The target was a NIPSNAP domain-containing protein from Bacteroidota.

Target sequence: MYIVRDIFQLKFGMFKEAIAAMRKASKHNLLPSQQFTILSDFTGDAYRLVLESNYSSLAEFEHFLTHGMADPKWQEFYGEFKNYIVSSHREIMKRHDVS

Starting binder sequence: MSKKEKEEKEIEKILKDFKKKLEKLYKKAKEILKKSKDEDAEEYVMALLLNELEEAAMENAGNEKAVKKIAKVAQVFSKKFKKLIKEAEEEKKK

Here is the predicted structure of the unmutated complex.
């Protein structure tokens, strides 16, 4: 199990627009909807939006990249979303079950 | 230089830089797979490639020509990496 965490630094005042864009992306199934979580800074002044996507395998992640990147709806979504962020970075994490 | 010529030159530079990053990553992947004892080394190498693919897609979202050409380069390197990983897995069986 892999968690891909995309961490977006938002432009000041763009939180509602960024969230609305994410909701629209979820509606169009541009990411695995039952396998993602959207988080924001609750404390502090960082203006960050975090998208955590779960993949059962790297092959699943590759499939999304190769099909999702070609999807015109994804292009439109992220083309718009880029206007709301200053920068982003990504962390790919492996989940360990410790039970 | 026309607007179209400037755009095409910019896309060509994006592709050149992307290919250069992937070639460098491929060399690093070969070294990792040769020297690493970790069972996750093949997955780690693949994850490094996929990170670069997503980064390129996100950086160029909205530029249809660039994204199409990036996807072609990505397809070539995905095959190269999978072949490299398969060879490394077979070598570990010896």
């Amino acid at each position: 199990m892999y968690i891909v965490r995309d961490i977006f630094q938002l432009k000041f005042g763009m939180f509602k627009e960024a969230i609305a864009a994410m909701r629209k992306a979820s509606k169009h199934n541009l990411l695995p909807s039952q396998q993602f979580t959207i988080l924001s800074d609750f404390t502090g002044d960082a203006y960050r939006l975090v998208l955590e996507s779960n993949y059962s395998s790297l092959a699943e992640f590759e499939h999304f990249l190769t099909h999702g990147m070609a999807d015109p709806k994804w292009q439109e979504f992220y083309g718009e979303f880029k206007n709301y962020i200053v920068s982003s970075h990504r962390e790919i994490m492996k989940r360990h079950d410790v039970s | 230089m026309s607007k179209k010529e400037k755009e095409e030159k910019e896309i060509e530079k994006i592709l050149k830089d992307f290919k250069k990053k992937l070639e460098k990553l491929y060399k690093k992947a070969k070294e990792i797979l040769k020297k690493s004892k970790d069972e996750d080394a093949e997955e780690y190498v693949m994850a490094l490639l996929l990170n670069e693919l997503e980064e390129a897609a996100m950086e160029n979202a909205g530029n249809e020509k660039a994204v199409k050409k990036i996807a072609k380069v990505a397809q070539v390197f995905s095959k190269k990496f999978k072949k490299l990983i398969k060879e490394a897995e077979e070598e570990k069986k010896k």

All structures and binding outcomes described here were predicted computationally rather than measured.

The first variant put lysine in place of Glu43, proline in place of Met46 and isoleucine in place of Ser78 in the binder, and it ranked far worse than the starting design. Originally, Glu43 formed a hydrogen bond with target Tyr2 and a salt bridge with target Lys94, Met46 lay against target Leu58, and Ser78 hydrogen-bonded to target Glu62. The variant could not be placed reliably on the target. Charge reversal, a proline within a helix and the loss of a hydroxyl were all plausible causes.

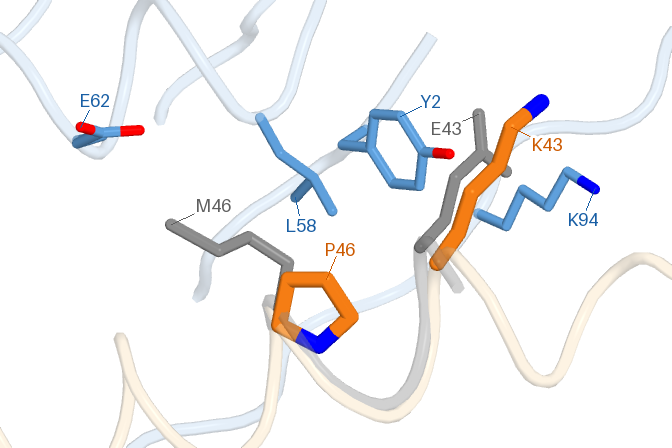
Lysine in place of Glu43 and proline in place of Met46, with old side chains in gray, new ones in orange, and target Tyr2, Leu58, Glu62 and Lys94 in blue. Dashes in these pictures mark polar contacts in a single prediction; the discussion ignores those that don't recur across predictions.

With arginine in place of Ala47, valine in place of Leu50 and valine in place of Met58, predicted binding was much weaker than at the start. Binder Ala47 had touched target Leu58, binder Leu50 had nestled among target Leu58, Phe61, Glu62 and Leu65, and binder Met58 had met target Tyr78. No dependable bound structure emerged. A bulky charge and shorter side chains may have suited these largely nonpolar surfaces poorly.

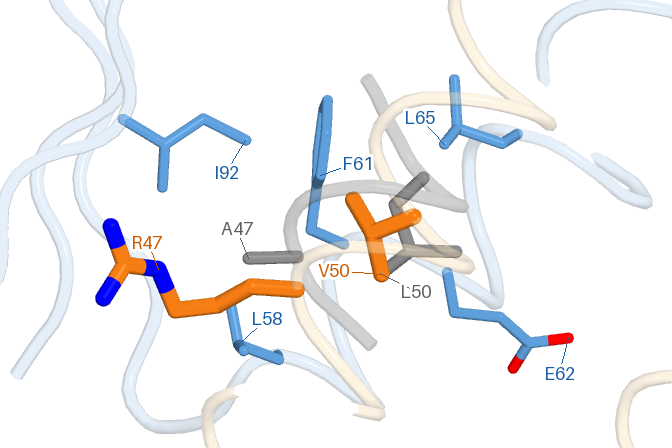
Valine in place of Leu50 and arginine in place of Ala47, with target Leu58, Phe61, Glu62, Leu65 and Ile92.

Isoleucine in place of Leu53, lysine in place of Met58 and aspartate in place of Gly62 made the design far less likely to bind, by the model. In the starting binder, Leu53 grazed target Leu65, Met58 rested on target Tyr78, and the loop residue Gly62 made a backbone hydrogen bond to target Gln75. The new arrangement was too uncertain to interpret, and no single mutation could be blamed.

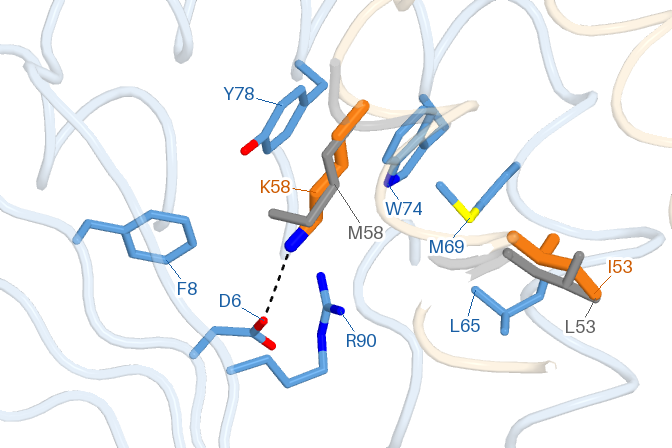
Lysine in place of Met58 and isoleucine in place of Leu53, with target residues including Leu65, Met69, Trp74 and Tyr78.

Leucine in place of Ala57, in the binder's second helix, was predicted to stabilize the complex. Alanine had reached only target Met69, whereas leucine spanned target Leu65 and Met69. Elsewhere, binder Val67 gained contact with target Ala70, while binder Ala61 lost its contact with target Trp74 and its backbone hydrogen bond to target Lys82. Fuller coverage of the nonpolar patch probably outweighed those losses. This variant became the best design so far.

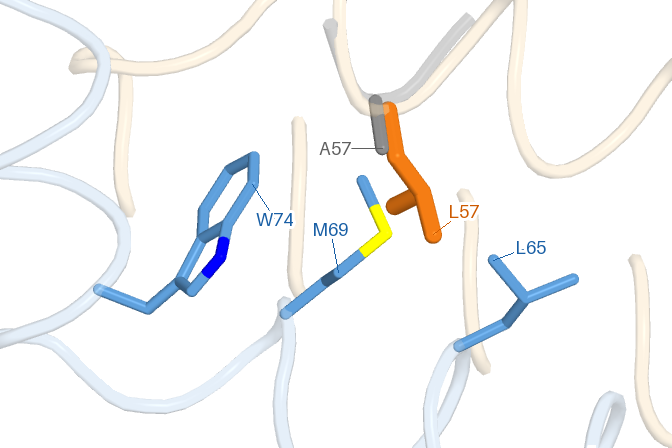
Leucine in place of Ala57, with target Leu65, Met69 and Trp74.

Tryptophan in place of the new Leu57 weakened predicted binding. The ring touched target Met69 and Ala70 but not Leu65. Binder Leu53 also lost contact with target Leu65, as did binder Val67 with target Ala70. The rigid ring seemed to fit this site less well than leucine, which was retained.

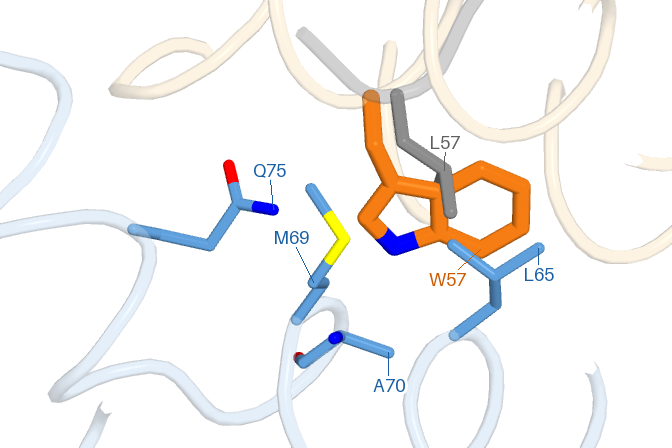
Tryptophan in place of Leu57, with target Leu65, Met69, Ala70 and Gln75.

A variant combining arginine in place of Ala47, methionine in place of Leu53 and phenylalanine in place of Ala61 ranked far worse than the best design so far. The replaced binder residues had touched target Leu58, Leu65 and Tyr78, respectively, and the model found no trustworthy placement after the changes. Both variants containing Arg47 fared very poorly, which cast suspicion on it, although it was never tested alone.

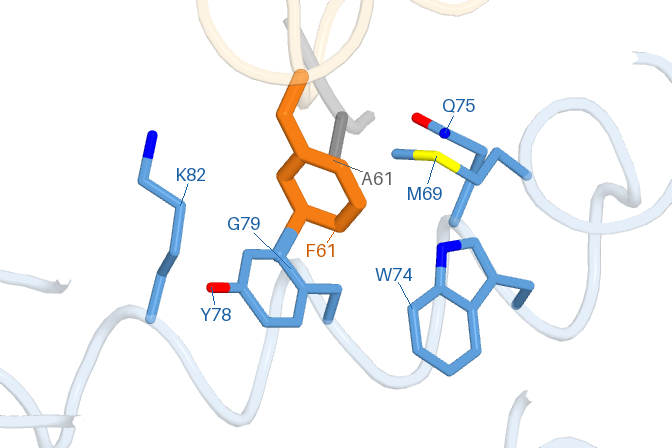
Phenylalanine in place of Ala61, with target residues including Trp74, Gln75, Tyr78 and Lys82.

Asparagine in place of Leu50 was predicted to destabilize the complex greatly. Asparagine still touched target Phe61, Glu62 and Leu65, but it exchanged packing against target Leu58 for a hydrogen bond to that residue's backbone. Binder Met46 also lost its contact with target Leu58. The new bond probably could not repay the cost of burying a polar amide in a mostly hydrophobic site.

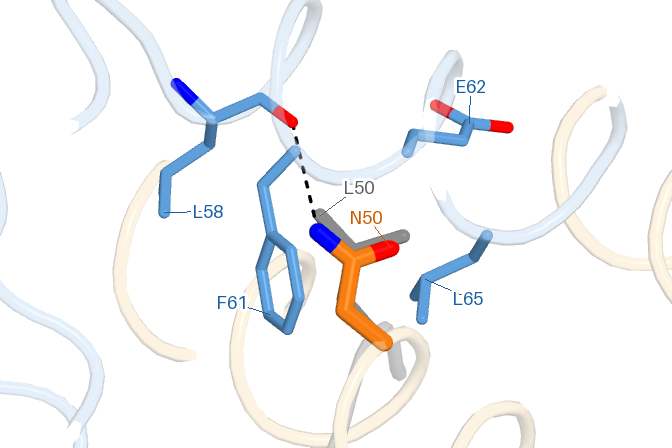
Asparagine in place of Leu50, with target Leu58, Phe61, Glu62 and Leu65.

Predicted binding was weaker with leucine in place of Glu55. The binder's glutamate had formed a salt bridge with target Arg90, which leucine only brushed. This suggested that a complementary charge was worth more here than added nonpolar surface.

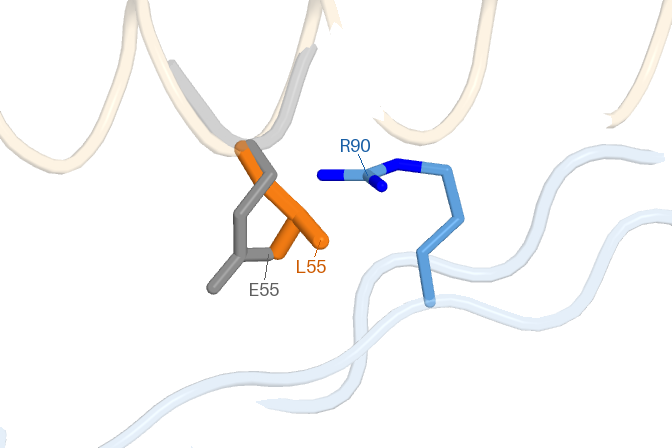
Leucine in place of Glu55, with target Arg90.

Methionine in place of Glu54 left the ranking about the same and was not adopted. The binder's glutamate had formed a salt bridge with target Arg90 but also sat near the negative charge of target Asp6. Methionine preserved the packing against target Phe61, Leu65, Met69 and Arg90, and binder Asn51 gained contact with target Ile92. Removing an attraction and a repulsion together may have had little net effect.

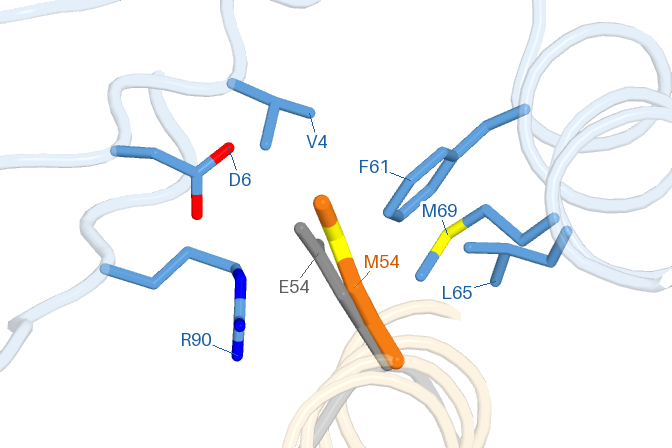
Methionine in place of Glu54, with target residues including Asp6, Phe61, Leu65, Met69 and Arg90.

With aspartate in place of Glu43, the design was about as likely to bind as before, by the model. The shorter side chain kept the hydrogen bond to target Tyr2 and lost the salt bridge to target Lys94, while settling against target Tyr2 and Leu58. The exchange appeared to be even, and the best design so far kept Glu43.

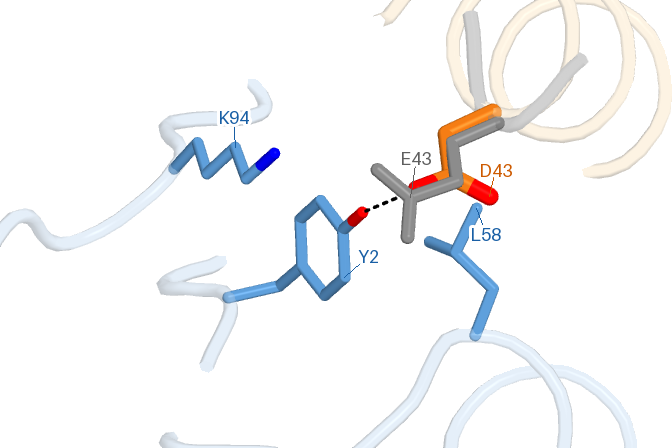
Aspartate in place of Glu43, with target Tyr2, Leu58 and Lys94.

Valine in place of Ser78, in the binder's third helix, ranked worse. Serine had hydrogen-bonded to target Glu62, whereas valine, which has no hydroxyl, scarcely reached it. Loss of that polar partner for the target's carboxylate was the likely explanation.

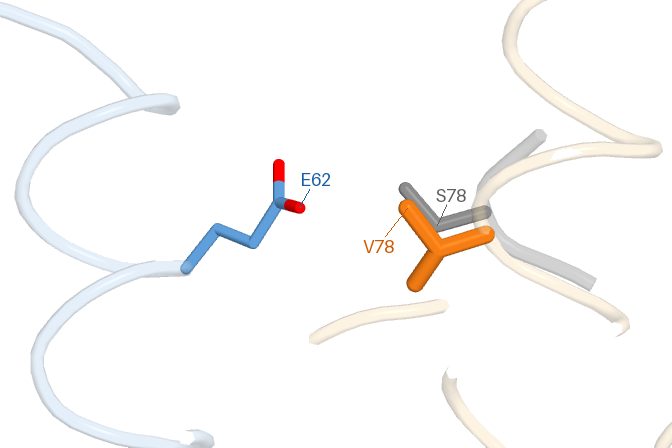
Valine in place of Ser78, with target Glu62.

Tryptophan in place of Leu53, in the binder's second helix, strengthened predicted binding. Leucine had rested on target Leu65 alone, and tryptophan covered both target Glu62 and Leu65, although binder Val67 lost contact with target Ala70. The broad ring probably helped by burying more of the target's helical surface. This variant, carrying Trp53 and Leu57, became the best design so far.

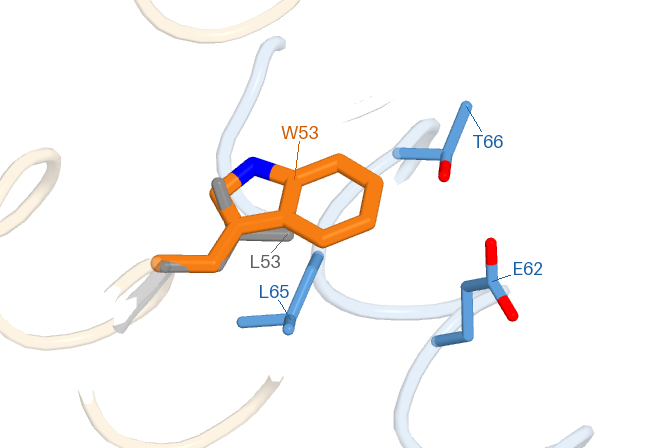
Tryptophan in place of Leu53, with target Glu62, Leu65 and Thr66.

Serine in place of Asn51 made little difference to predicted binding. Like asparagine, serine made both backbone and side-chain hydrogen bonds with target Arg90, and binder Met58 gained a contact with target Met69. A smaller polar residue apparently sufficed, but the variant was not carried forward.

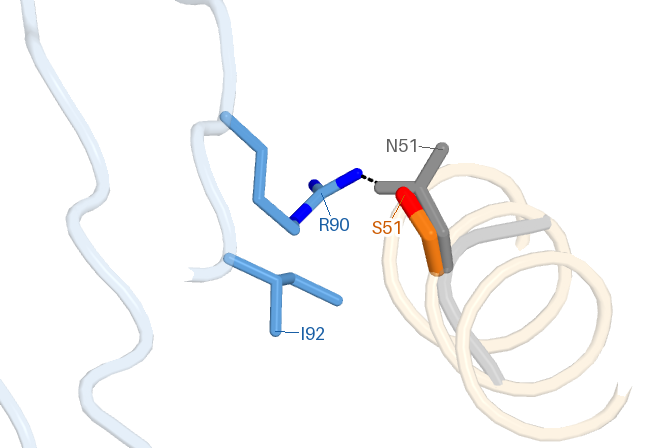
Serine in place of Asn51, with target Arg90 and Ile92.

The variant with glutamate in place of Asn60 ranked about level with the best design so far and was set aside. At the end of the binder's second helix, asparagine had made only glancing contact with target Gln75 and Lys82. Glutamate skimmed target Gln75 and formed no salt bridge, consistent with a peripheral position.

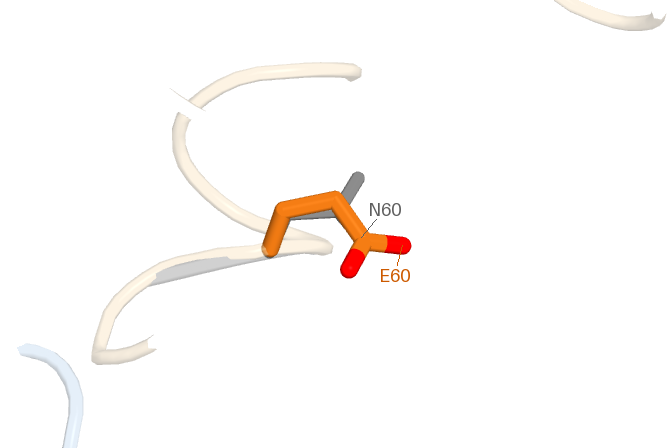
Glutamate in place of Asn60, with no target residue close enough to be drawn.

Tryptophan in place of Met58 was predicted to destabilize the complex. Methionine had leaned on target Tyr78, and tryptophan additionally reached target Phe8, Met69, Trp74 and Arg90. Binder Ala61 gained interactions with target Trp74 and Gln75, and binder Glu64 with target Gln75. However, binder Asn51 lost its hydrogen bonds to target Arg90, and binder Ala47 parted from target Leu58. The large ring may have shifted the helix, creating new contacts at the expense of more valuable ones.

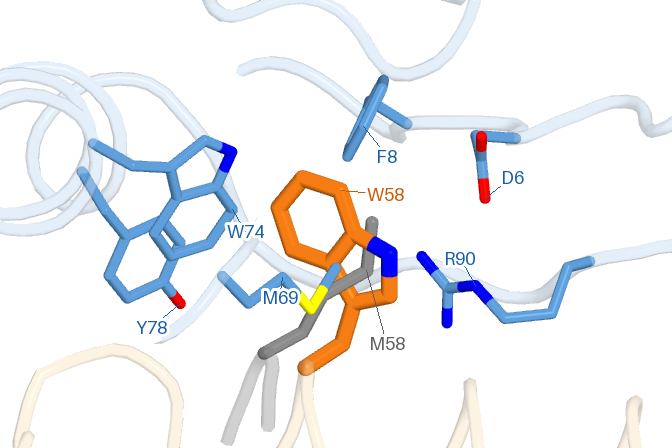
Tryptophan in place of Met58, with target Asp6, Phe8, Met69, Trp74, Tyr78 and Arg90.

Predicted binding was essentially unchanged with isoleucine in place of Ala47. Isoleucine kept the contact with target Leu58 and added target Tyr2 and Ile92. Binder Glu43 also gained packing against target Tyr2 and Lys94, and binder Asn51 against target Ile92. The contacts did not explain the lack of benefit, and alanine stayed.

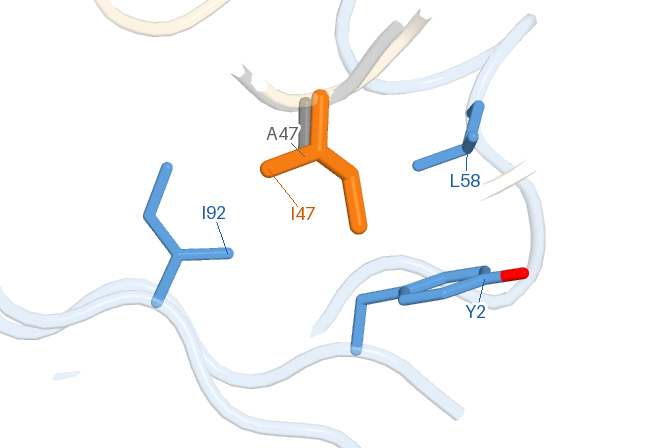
Isoleucine in place of Ala47, with target Tyr2, Leu58 and Ile92.

Together, aspartate in place of Glu43, serine in place of Asn51 and alanine in place of Glu54 made the design more likely to bind, by the model. Binder Asp43 kept the hydrogen bond to target Tyr2 and traded the salt bridge with target Lys94 for contact with target Leu58. Binder Ser51 preserved the hydrogen bonds to target Arg90. Binder Ala54 touched only target Met69, giving up contacts with target Phe61, Leu65 and Arg90, including the salt bridge, but also removing the like charge beside target Asp6. Binder Met58 gained contact with target Met69.

Relief of repulsion combined with smaller side chains may have let the helix seat better. Charge removal alone was an insufficient explanation, since methionine at binder position 54 had been neutral. Asp43 and Ser51 had also been neutral individually, and Ala54 was never tested alone, so the gain could be assigned only to the set. All three mutations entered the best design so far.

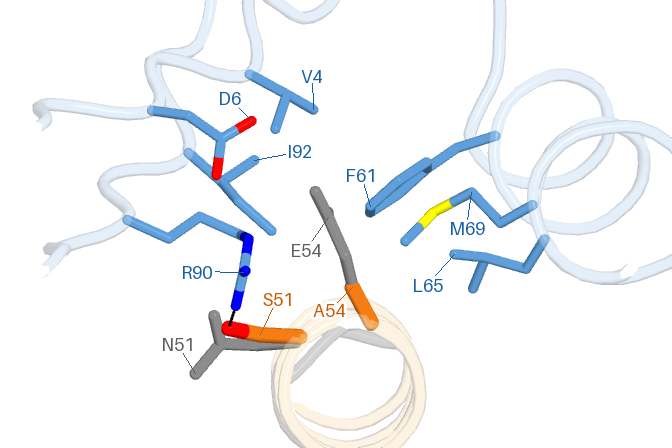
Alanine in place of Glu54 and serine in place of Asn51, with target residues including Asp6, Phe61, Leu65, Met69 and Arg90.

Glutamate in place of Lys37 ranked about the same and was not kept. Neither residue at this binder loop position made lasting contact with the target, which probably explained why reversing the charge mattered so little.

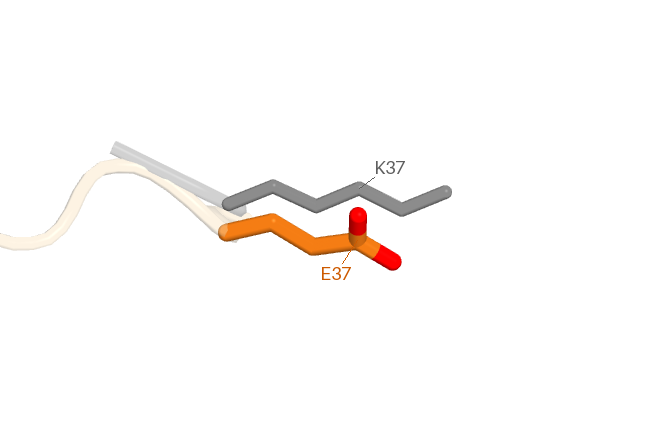
Glutamate in place of Lys37, with no target residue near enough to be shown.

The best design overall carried aspartate in place of Glu43, serine in place of Asn51, tryptophan in place of Leu53, alanine in place of Glu54 and leucine in place of Ala57. It ranked far better than the starting design, and its interface was predicted with confidence.

Final binder sequence: MSKKEKEEKEIEKILKDFKKKLEKLYKKAKEILKKSKDEDAEDYVMALLLSEWAEALMENAGNEKAVKKIAKVAQVFSKKFKKLIKEAEEEKKK

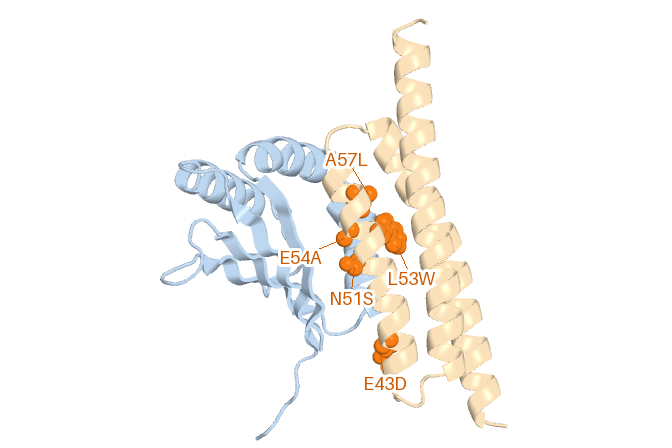
The whole final complex, with the target in pale blue, the binder in pale orange and the side chains that differ from the start as orange spheres.

Taken together, the predictions favored a binder helix with a hydrophobic face against target Leu58, Phe61, Leu65 and Met69. On the binder, this meant leucine at position 50, a broad aromatic ring at 53, leucine rather than alanine or tryptophan at 57, and methionine rather than tryptophan at 58, beside target Tyr78. Around that face, they favored an acid at binder position 55 and a small hydrogen-bonding residue at 51 for target Arg90, and a hydroxyl at binder position 78 for target Glu62. Either acid served at binder position 43, near target Tyr2, and alanine at 54 was favored in combination with binder Asp43 and Ser51.

The predictions disfavored a polar amide at binder position 50, nonpolar replacements at 55 and 78, and excess bulk at 57 and 58, even where it added contacts. Proline within the binding helix and new positive charges at binder positions 43, 47 and 58 also appeared best avoided, although that evidence came only from combined mutations.